Mutating a nanobody against the mono-oxygenase ydhR

The target, ydhR from Alphaproteobacteria: MIIALVQIPRSPKPPAEAAIKGGLASAPIYREVKGLISKHYLNGEAGGGGVYMFDTAENAQAWFNDEWPAWMESRFGTRPTLTIYDCHVVVDNVAGEVRVDGEPAELPA

The starting binder, a 121-residue nanobody: QVQLVESGGGVVQPGRSLRLSCAASGFTLDNGVIGWYRQAPGKQRELVASIWLADGETYYADSVKGRFTISRDNSKNTMYLQMNSLKPEDTAVYYCAKFEITSEGRISVVWGQGTQVTVSS

A model of the two together, with the target as the first chain:
């Protein structure tokens, strides 16, 4: 599992209504991205962005290709930052489990 | 067969106006992100103006805000850049671009060949 943190510097922070409208306008794109498990849209005082979970590094790299920075700039007027993390352990209290590399895991005694 | 062709560049005096056109062929300008970029000699290509077609939101670089206007005419499959109050620092090759998402779910871009704009007295 891969987490990608994308940060978009912007000010002022848009109101929630505008952030929701913007997110829903782009959501159809992300519904079709290969290997994207989830995207959380971010709206903060320090800027916007997204937290992306991908199934593999290959699929994350395919999305965050050489054209991606310019595409983001054309949408938001600035180039975002991108930080990639390996994500091996997930605590999911909604599903009631801990997962290691996508599989339910026993907690240590 | 997918192309963008810019036109409307030229040599003008400071304070004058030009209108650039970007004609699309092989696809339509009805979705995605379209924009104008420029590259001055010895400088990197920079974004000038863009429009996100899903919601119609526009962006303008600070250096052109209030002077330039991006627009489109769907009936002619053409994007425009109206450039008013031109300054010598606007001298550059201007390119149009369209970003799209391929059927593989990847970002792709089509660039035009560019049109020269020269602002000098």

The site is mostly helical, spanning target residues Lys21 to Ile29 and Ala62 to Gly77. The nanobody's CDR3 loop lies against target Trp63, Trp68 and Trp71, while CDR1, CDR2 and framework Leu47 gather around target Ser74. Numbering is sequential along each chain, not by an antibody scheme.

All structures and binding effects here are computed, not measured. Each variant is built on the best design so far, called the parent.

Q: What verdict does L29D+W52F+I107P get? Binder Leu29 has no stable contact, Trp52 rests on target Ser26, Ile29 and Arg75, and Ile107 on target Trp63, Glu67, Trp68 and Trp71.

A: Favourable: predicted binding goes up, and this becomes the parent. Asp29 stays off the target, and Phe52 adds target Ala25. Pro107 keeps the tryptophans and a backbone hydrogen bond to target Asn65. Its ring may stiffen the loop, but no single mutation can take the credit.

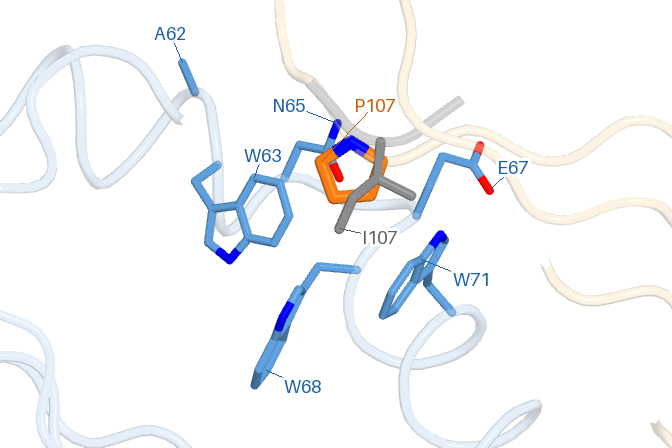
I107P, with the old side chain gray, the new one orange, and target residues including Trp63, Asn65, Trp68 and Trp71 blue. Here and below, any dashes link polar atoms that lie close in one sampled model; some don't hold up in repeat predictions, and the text doesn't count them.

Q: Should V109S be prioritized? Binder Val109 only grazes target Glu67.

A: There is no particular reason to, as predicted binding is about unchanged. Ser109 hydrogen-bonds to Glu67, which may merely replace bonds to water. The parent stays.

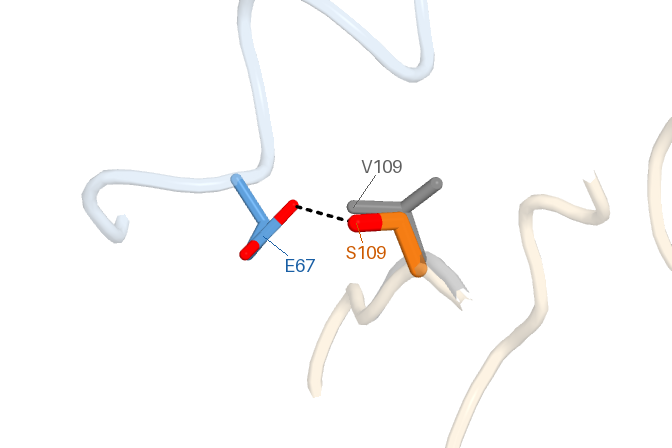
V109S beside target Glu67.

Q: Would swapping in S50N+Y59N+E100V be an upgrade? Binder Ser50 hydrogen-bonds to the backbone of target Ser74, Tyr59 lies on target Phe76 and Gly77, and the Glu100 backbone bonds to target Trp71.

A: No, it is a large predicted downgrade and is dropped. Val100 keeps the backbone bond, but Asn50 only brushes Ser74, Asn59 loses contact, and binder Phe52 leaves target Ala25, Ser26 and Ile29. CDR2 seems to loosen as a whole.

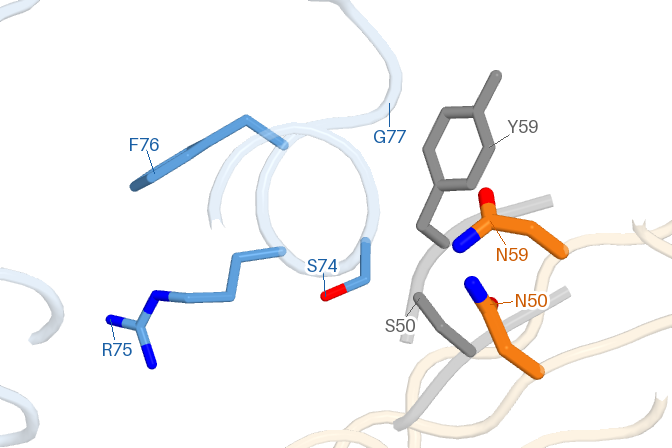
Y59N and S50N with target Ser74, Arg75, Phe76 and Gly77.

Q: Is G105A predicted to improve on the parent? Binder Gly105 just reaches target Trp63.

A: No, the two are roughly equal, and the parent stays. Ala105 also skims target Glu32, Val33 and Lys34, and binder Ala54 meets target Ala25. These contacts are probably too light to matter.

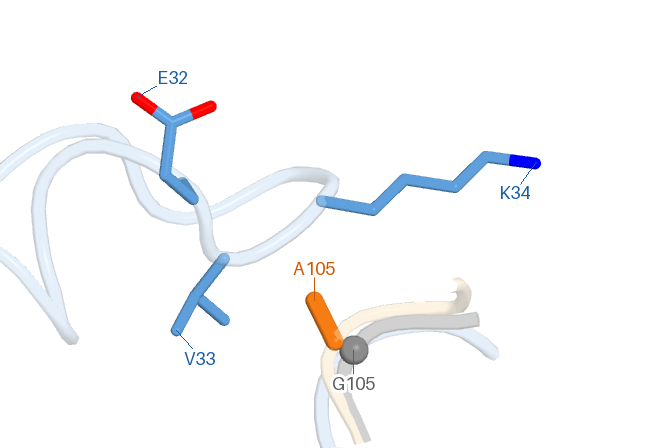
G105A near target Glu32, Val33 and Lys34.

Q: Is F99L+P107Y+V109M worse at binding than the parent? Binder Phe99 sits on target Ala70, Trp71 and Ser74, Pro107 among the target's tryptophans, and Val109 at the edge of target Glu67.

A: Yes, it is predicted to be far worse and is dropped. The complex cannot be modelled reliably, so there are no new contacts to read. Tyrosine may be too bulky for proline's place, but that is a guess.

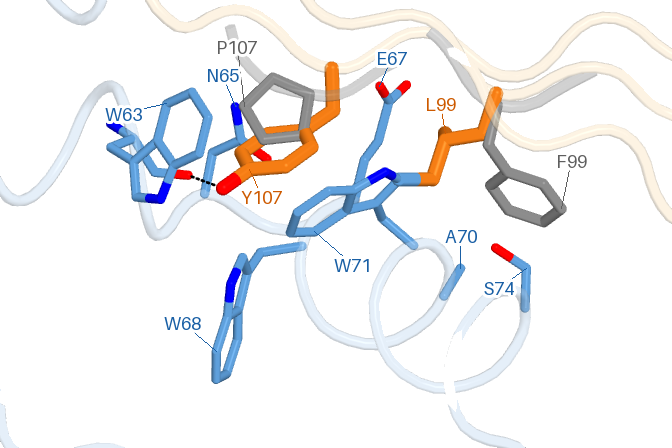
P107Y and F99L with target Trp63, Trp68, Ala70, Trp71 and Ser74.

Q: Is binding diminished in S108K+V109T? Both original binder residues lightly touch target Glu67, and Ser108 also brushes target Trp71.

A: No, predicted binding holds level, and the parent stays. Thr109 hydrogen-bonds to Glu67, while binder Pro107 loses Trp71. Lys108 forms no salt bridge with Glu67 despite its opposite charge.

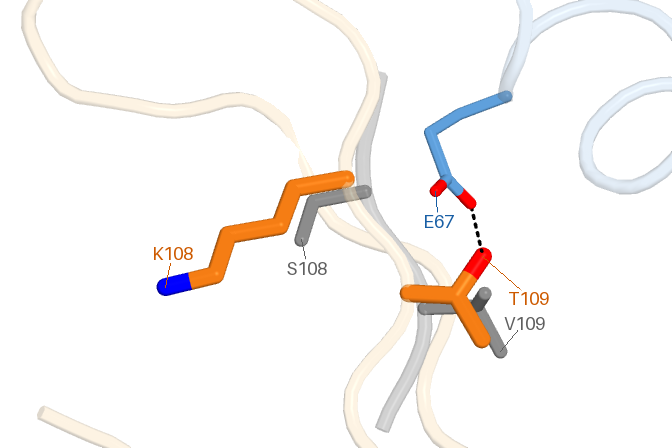
V109T and S108K beside target Glu67.

Q: What is the verdict on F99D+E100A+I101V? All three binder positions meet target Trp71, with Phe99 also covering target Ala70 and Ser74, and Ile101 target Trp63.

A: Unfavourable: computed binding goes down, so the parent stays. Asp99 gains a salt bridge to target Arg75 but loses Ala70 and Ser74. Ala100 keeps its backbone bond, Val101 loses Trp71, and binder Phe52 leaves target Ser26 and Ile29. New polar contacts, including binder Asp55 to target Lys21, apparently cannot repay the lost packing.

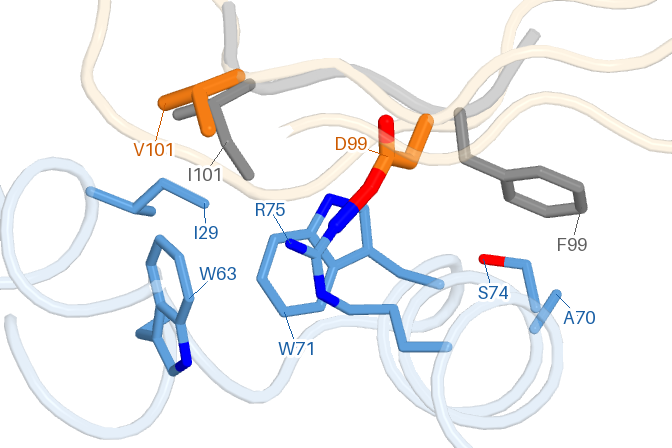
F99D and I101V with target Trp63, Ala70, Trp71, Ser74 and Arg75.

Q: Does F99L+I101V+P107L deserve priority? Binder Phe99, Ile101 and Pro107 all press against target Trp71.

A: No, set it aside, since predicted binding falls. Leu99 loses target Ser74, Val101 trades Trp71 for target Ile29, and Leu107 still reaches the tryptophans. All three remain hydrophobic, which suggests that shape matters too.

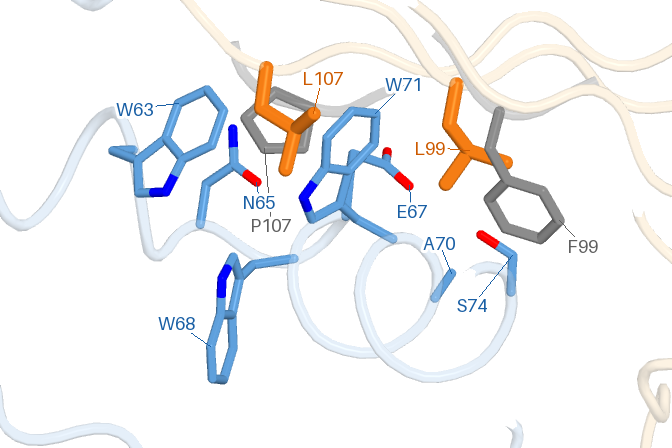
P107L and F99L among target Trp63, Trp68, Ala70, Trp71 and Ser74.

Q: Suppose V33I+I101V+S108Y goes in. Is that an upgrade? Binder Val33 rests on target Ser74 and Arg75, Ile101 on target Trp63 and Trp71, and Ser108 grazes target Glu67 and Trp71.

A: No, the prediction is more of a wash, and the parent stays. Each new residue keeps the same partners, so these positions seem to tolerate some change in size.

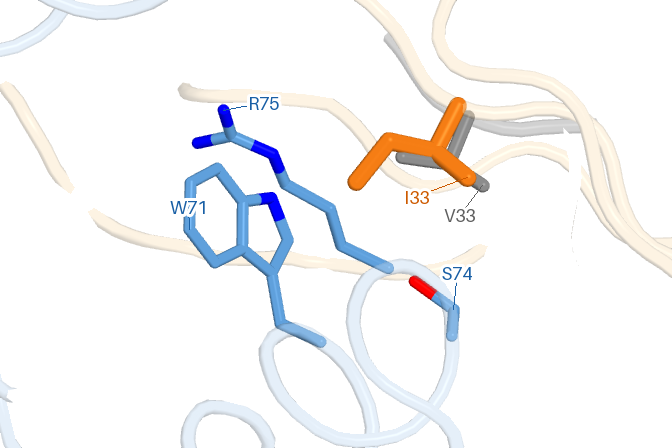
V33I with target Trp71, Ser74 and Arg75.

Q: Is E100D+P107L expected to be an improvement? The backbone of binder Glu100 bonds to target Trp71, and Pro107 nestles against target Trp63, Asn65, Trp68 and Trp71.

A: No, it is a predicted step backward and is dropped. Asp100 and binder Ile101 both lose Trp71, and Leu107 keeps its bond to Asn65 but not its packing there. Binder Gly105 gains a backbone bond to target Lys34, while binder Arg106 nears that lysine's like charge. The loop may be sitting differently.

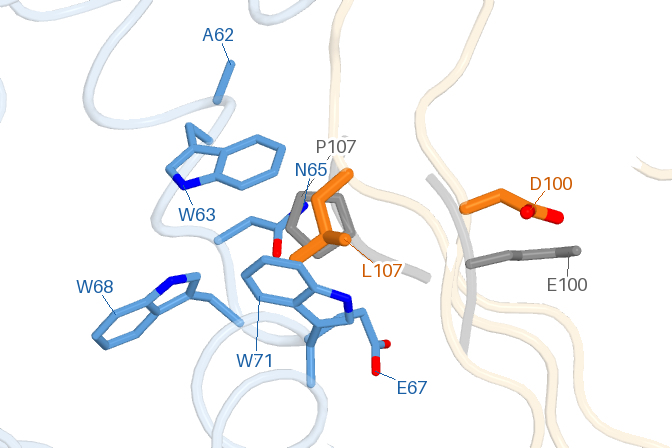
P107L and E100D with target Trp63, Asn65, Trp68 and Trp71.

Q: Does E100I bind worse than the parent? Binder Glu100 holds target Trp71 through its backbone.

A: No, they are comparable in the prediction, and the parent stays. Ile100 keeps only a glancing contact with Trp71, so the glutamate appears dispensable.

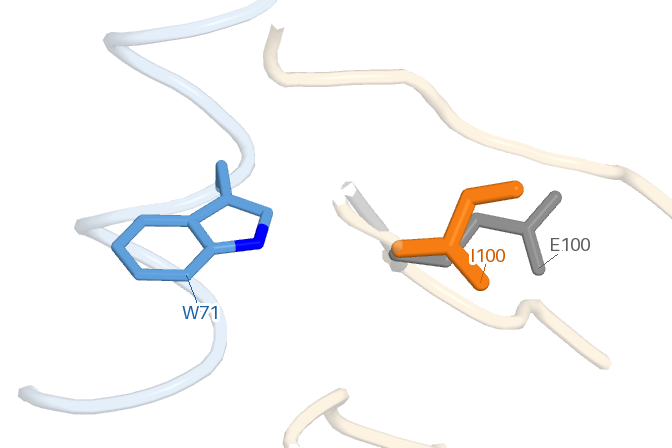
E100I beside target Trp71.

Q: Does E100G diminish binding? It strips the side chain from binder Glu100, whose backbone bonds to target Trp71.

A: No, predicted binding is enhanced, and this becomes the parent. Gly100 makes the same bond, so contacts do not explain the gain. Glycine may let the backbone adopt a less strained shape.

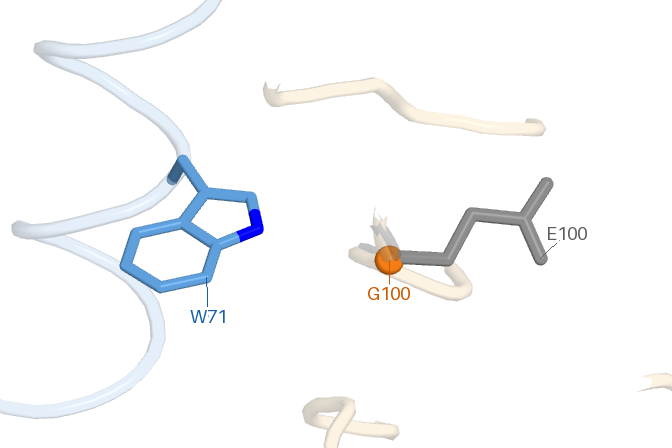
E100G beside target Trp71.

Q: What verdict does E57D earn? Binder Glu57 faintly touches target Lys21.

A: Neutral: modelled binding is flat, and the parent stays. The shorter Asp57 loses that contact, which probably contributes little.

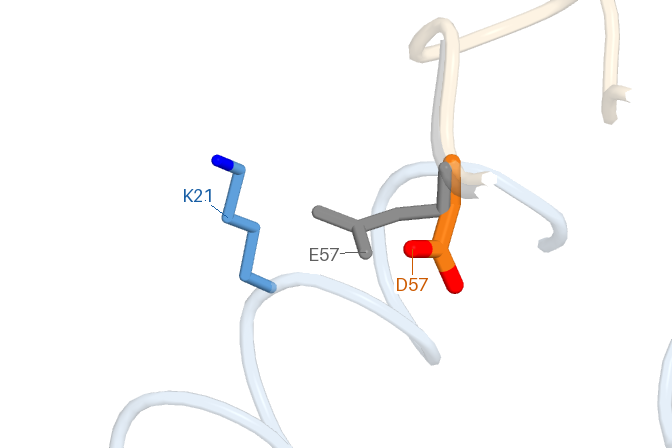
E57D near target Lys21.

Q: Should F99L+P107Q be high on the list to make? Binder Phe99 covers target Ala70, Trp71 and Ser74, and Pro107 the target's tryptophans and Asn65.

A: No, predicted binding falls sharply, and the parent stays. Leu99 keeps the same partners, and Gln107 even adds a hydrogen bond to the backbone of target Trp63, though binder Tyr59 loses target Phe76. The contacts hardly explain so large a drop. Burying a flexible, polar side chain among aromatic rings may be costly.

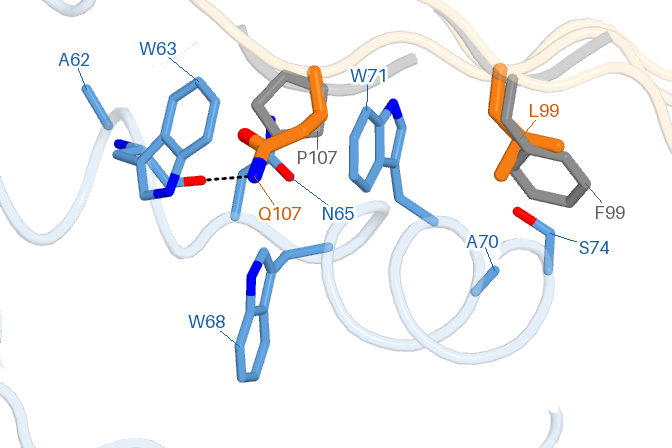
P107Q and F99L with target Trp63, Asn65, Trp68, Trp71 and Ser74.

Q: Would T28I be an upgrade? Binder Thr28, in CDR1, has no lasting contact with the target.

A: No, it is a predicted wash and is not kept. Ile28 stays clear of the target too, which is the likely reason.

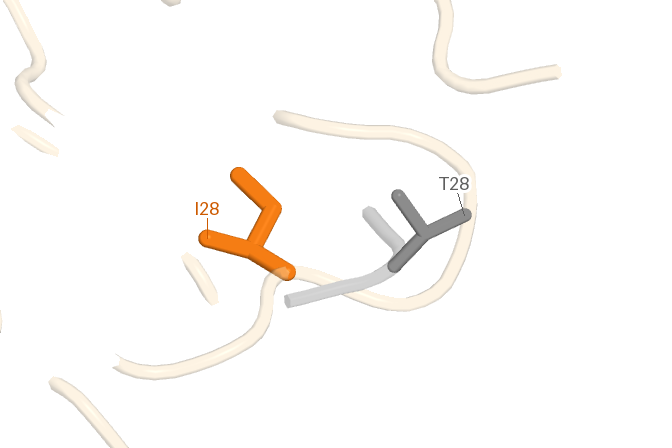
T28I, with no target residue close enough to draw.

Q: Is G32S+V109S predicted to improve on the parent? Binder Gly32, in CDR1, makes no stable contact, and Val109 skims target Glu67.

A: Yes, it is a predicted improvement and becomes the parent. Ser109 hydrogen-bonds to Glu67, binder Pro107 now packs against that glutamate, and Ser32 stays off the target. V109S alone is neutral on the earlier parent, so Ser32 may help indirectly, or the gain may depend on the combination, including Gly100.

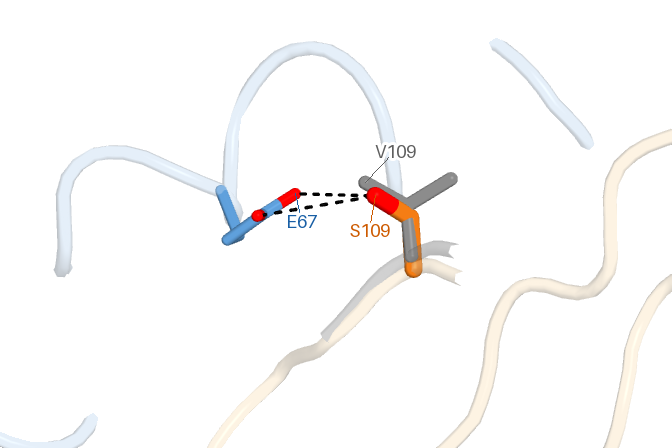
V109S next to target Glu67.

Q: Is P107L worse at binding than the parent? Binder Pro107 now touches target Trp63, Asn65, Glu67, Trp68 and Trp71.

A: Yes, it is predicted to be worse and is dropped. Leu107 keeps the tryptophans and the backbone bond but stops packing against Asn65 and Glu67, and binder Gly100 and Ile101 both lose Trp71. This isolated change suggests that proline positions the rest of the loop.

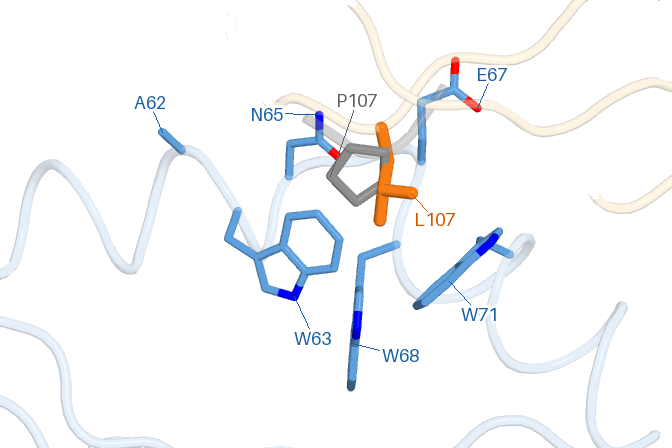
P107L with target Trp63, Asn65, Glu67, Trp68 and Trp71.

The best design carries L29D+G32S+W52F+E100G+I107P+V109S. It is predicted to bind far better than the start, with a confidently modelled interface.

Its sequence: QVQLVESGGGVVQPGRSLRLSCAASGFTDDNSVIGWYRQAPGKQRELVASIFLADGETYYADSVKGRFTISRDNSKNTMYLQMNSLKPEDTAVYYCAKFGITSEGRPSSVWGQGTQVTVSS

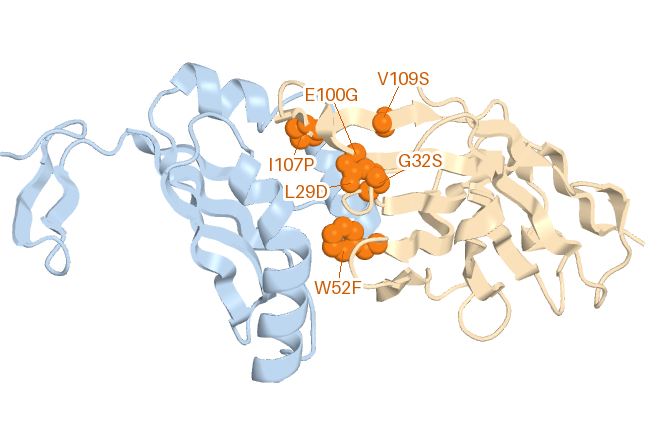
The final complex, with the target pale blue, the binder pale orange, and side chains that differ from the start as orange spheres.

What does ydhR want from a binder? The predictions favour a closely fitted, hydrophobic CDR3 against target Trp63, Trp68 and Trp71. The clearest preference is proline at binder position 107, which beats leucine directly, while variants with tyrosine or glutamine there fare far worse. Glycine is favoured at 100. Phenylalanine is the safer choice at 99, since every variant replacing it loses ground, though always alongside other mutations. Position 101 suits a branched hydrophobic residue.

Around target Ile29 and Ser74 to Gly77, the favoured designs keep aromatic rings at binder positions 52 and 59, a small hydrogen-bonding serine at 50, and valine at 33, where isoleucine seems tolerated. Serines at 32 and 109 are favoured together.

The predictions argue against trading packing for salt bridges or hydrogen bonds, and they show little reward for changing peripheral binder positions such as 28, 57, 105 and 108.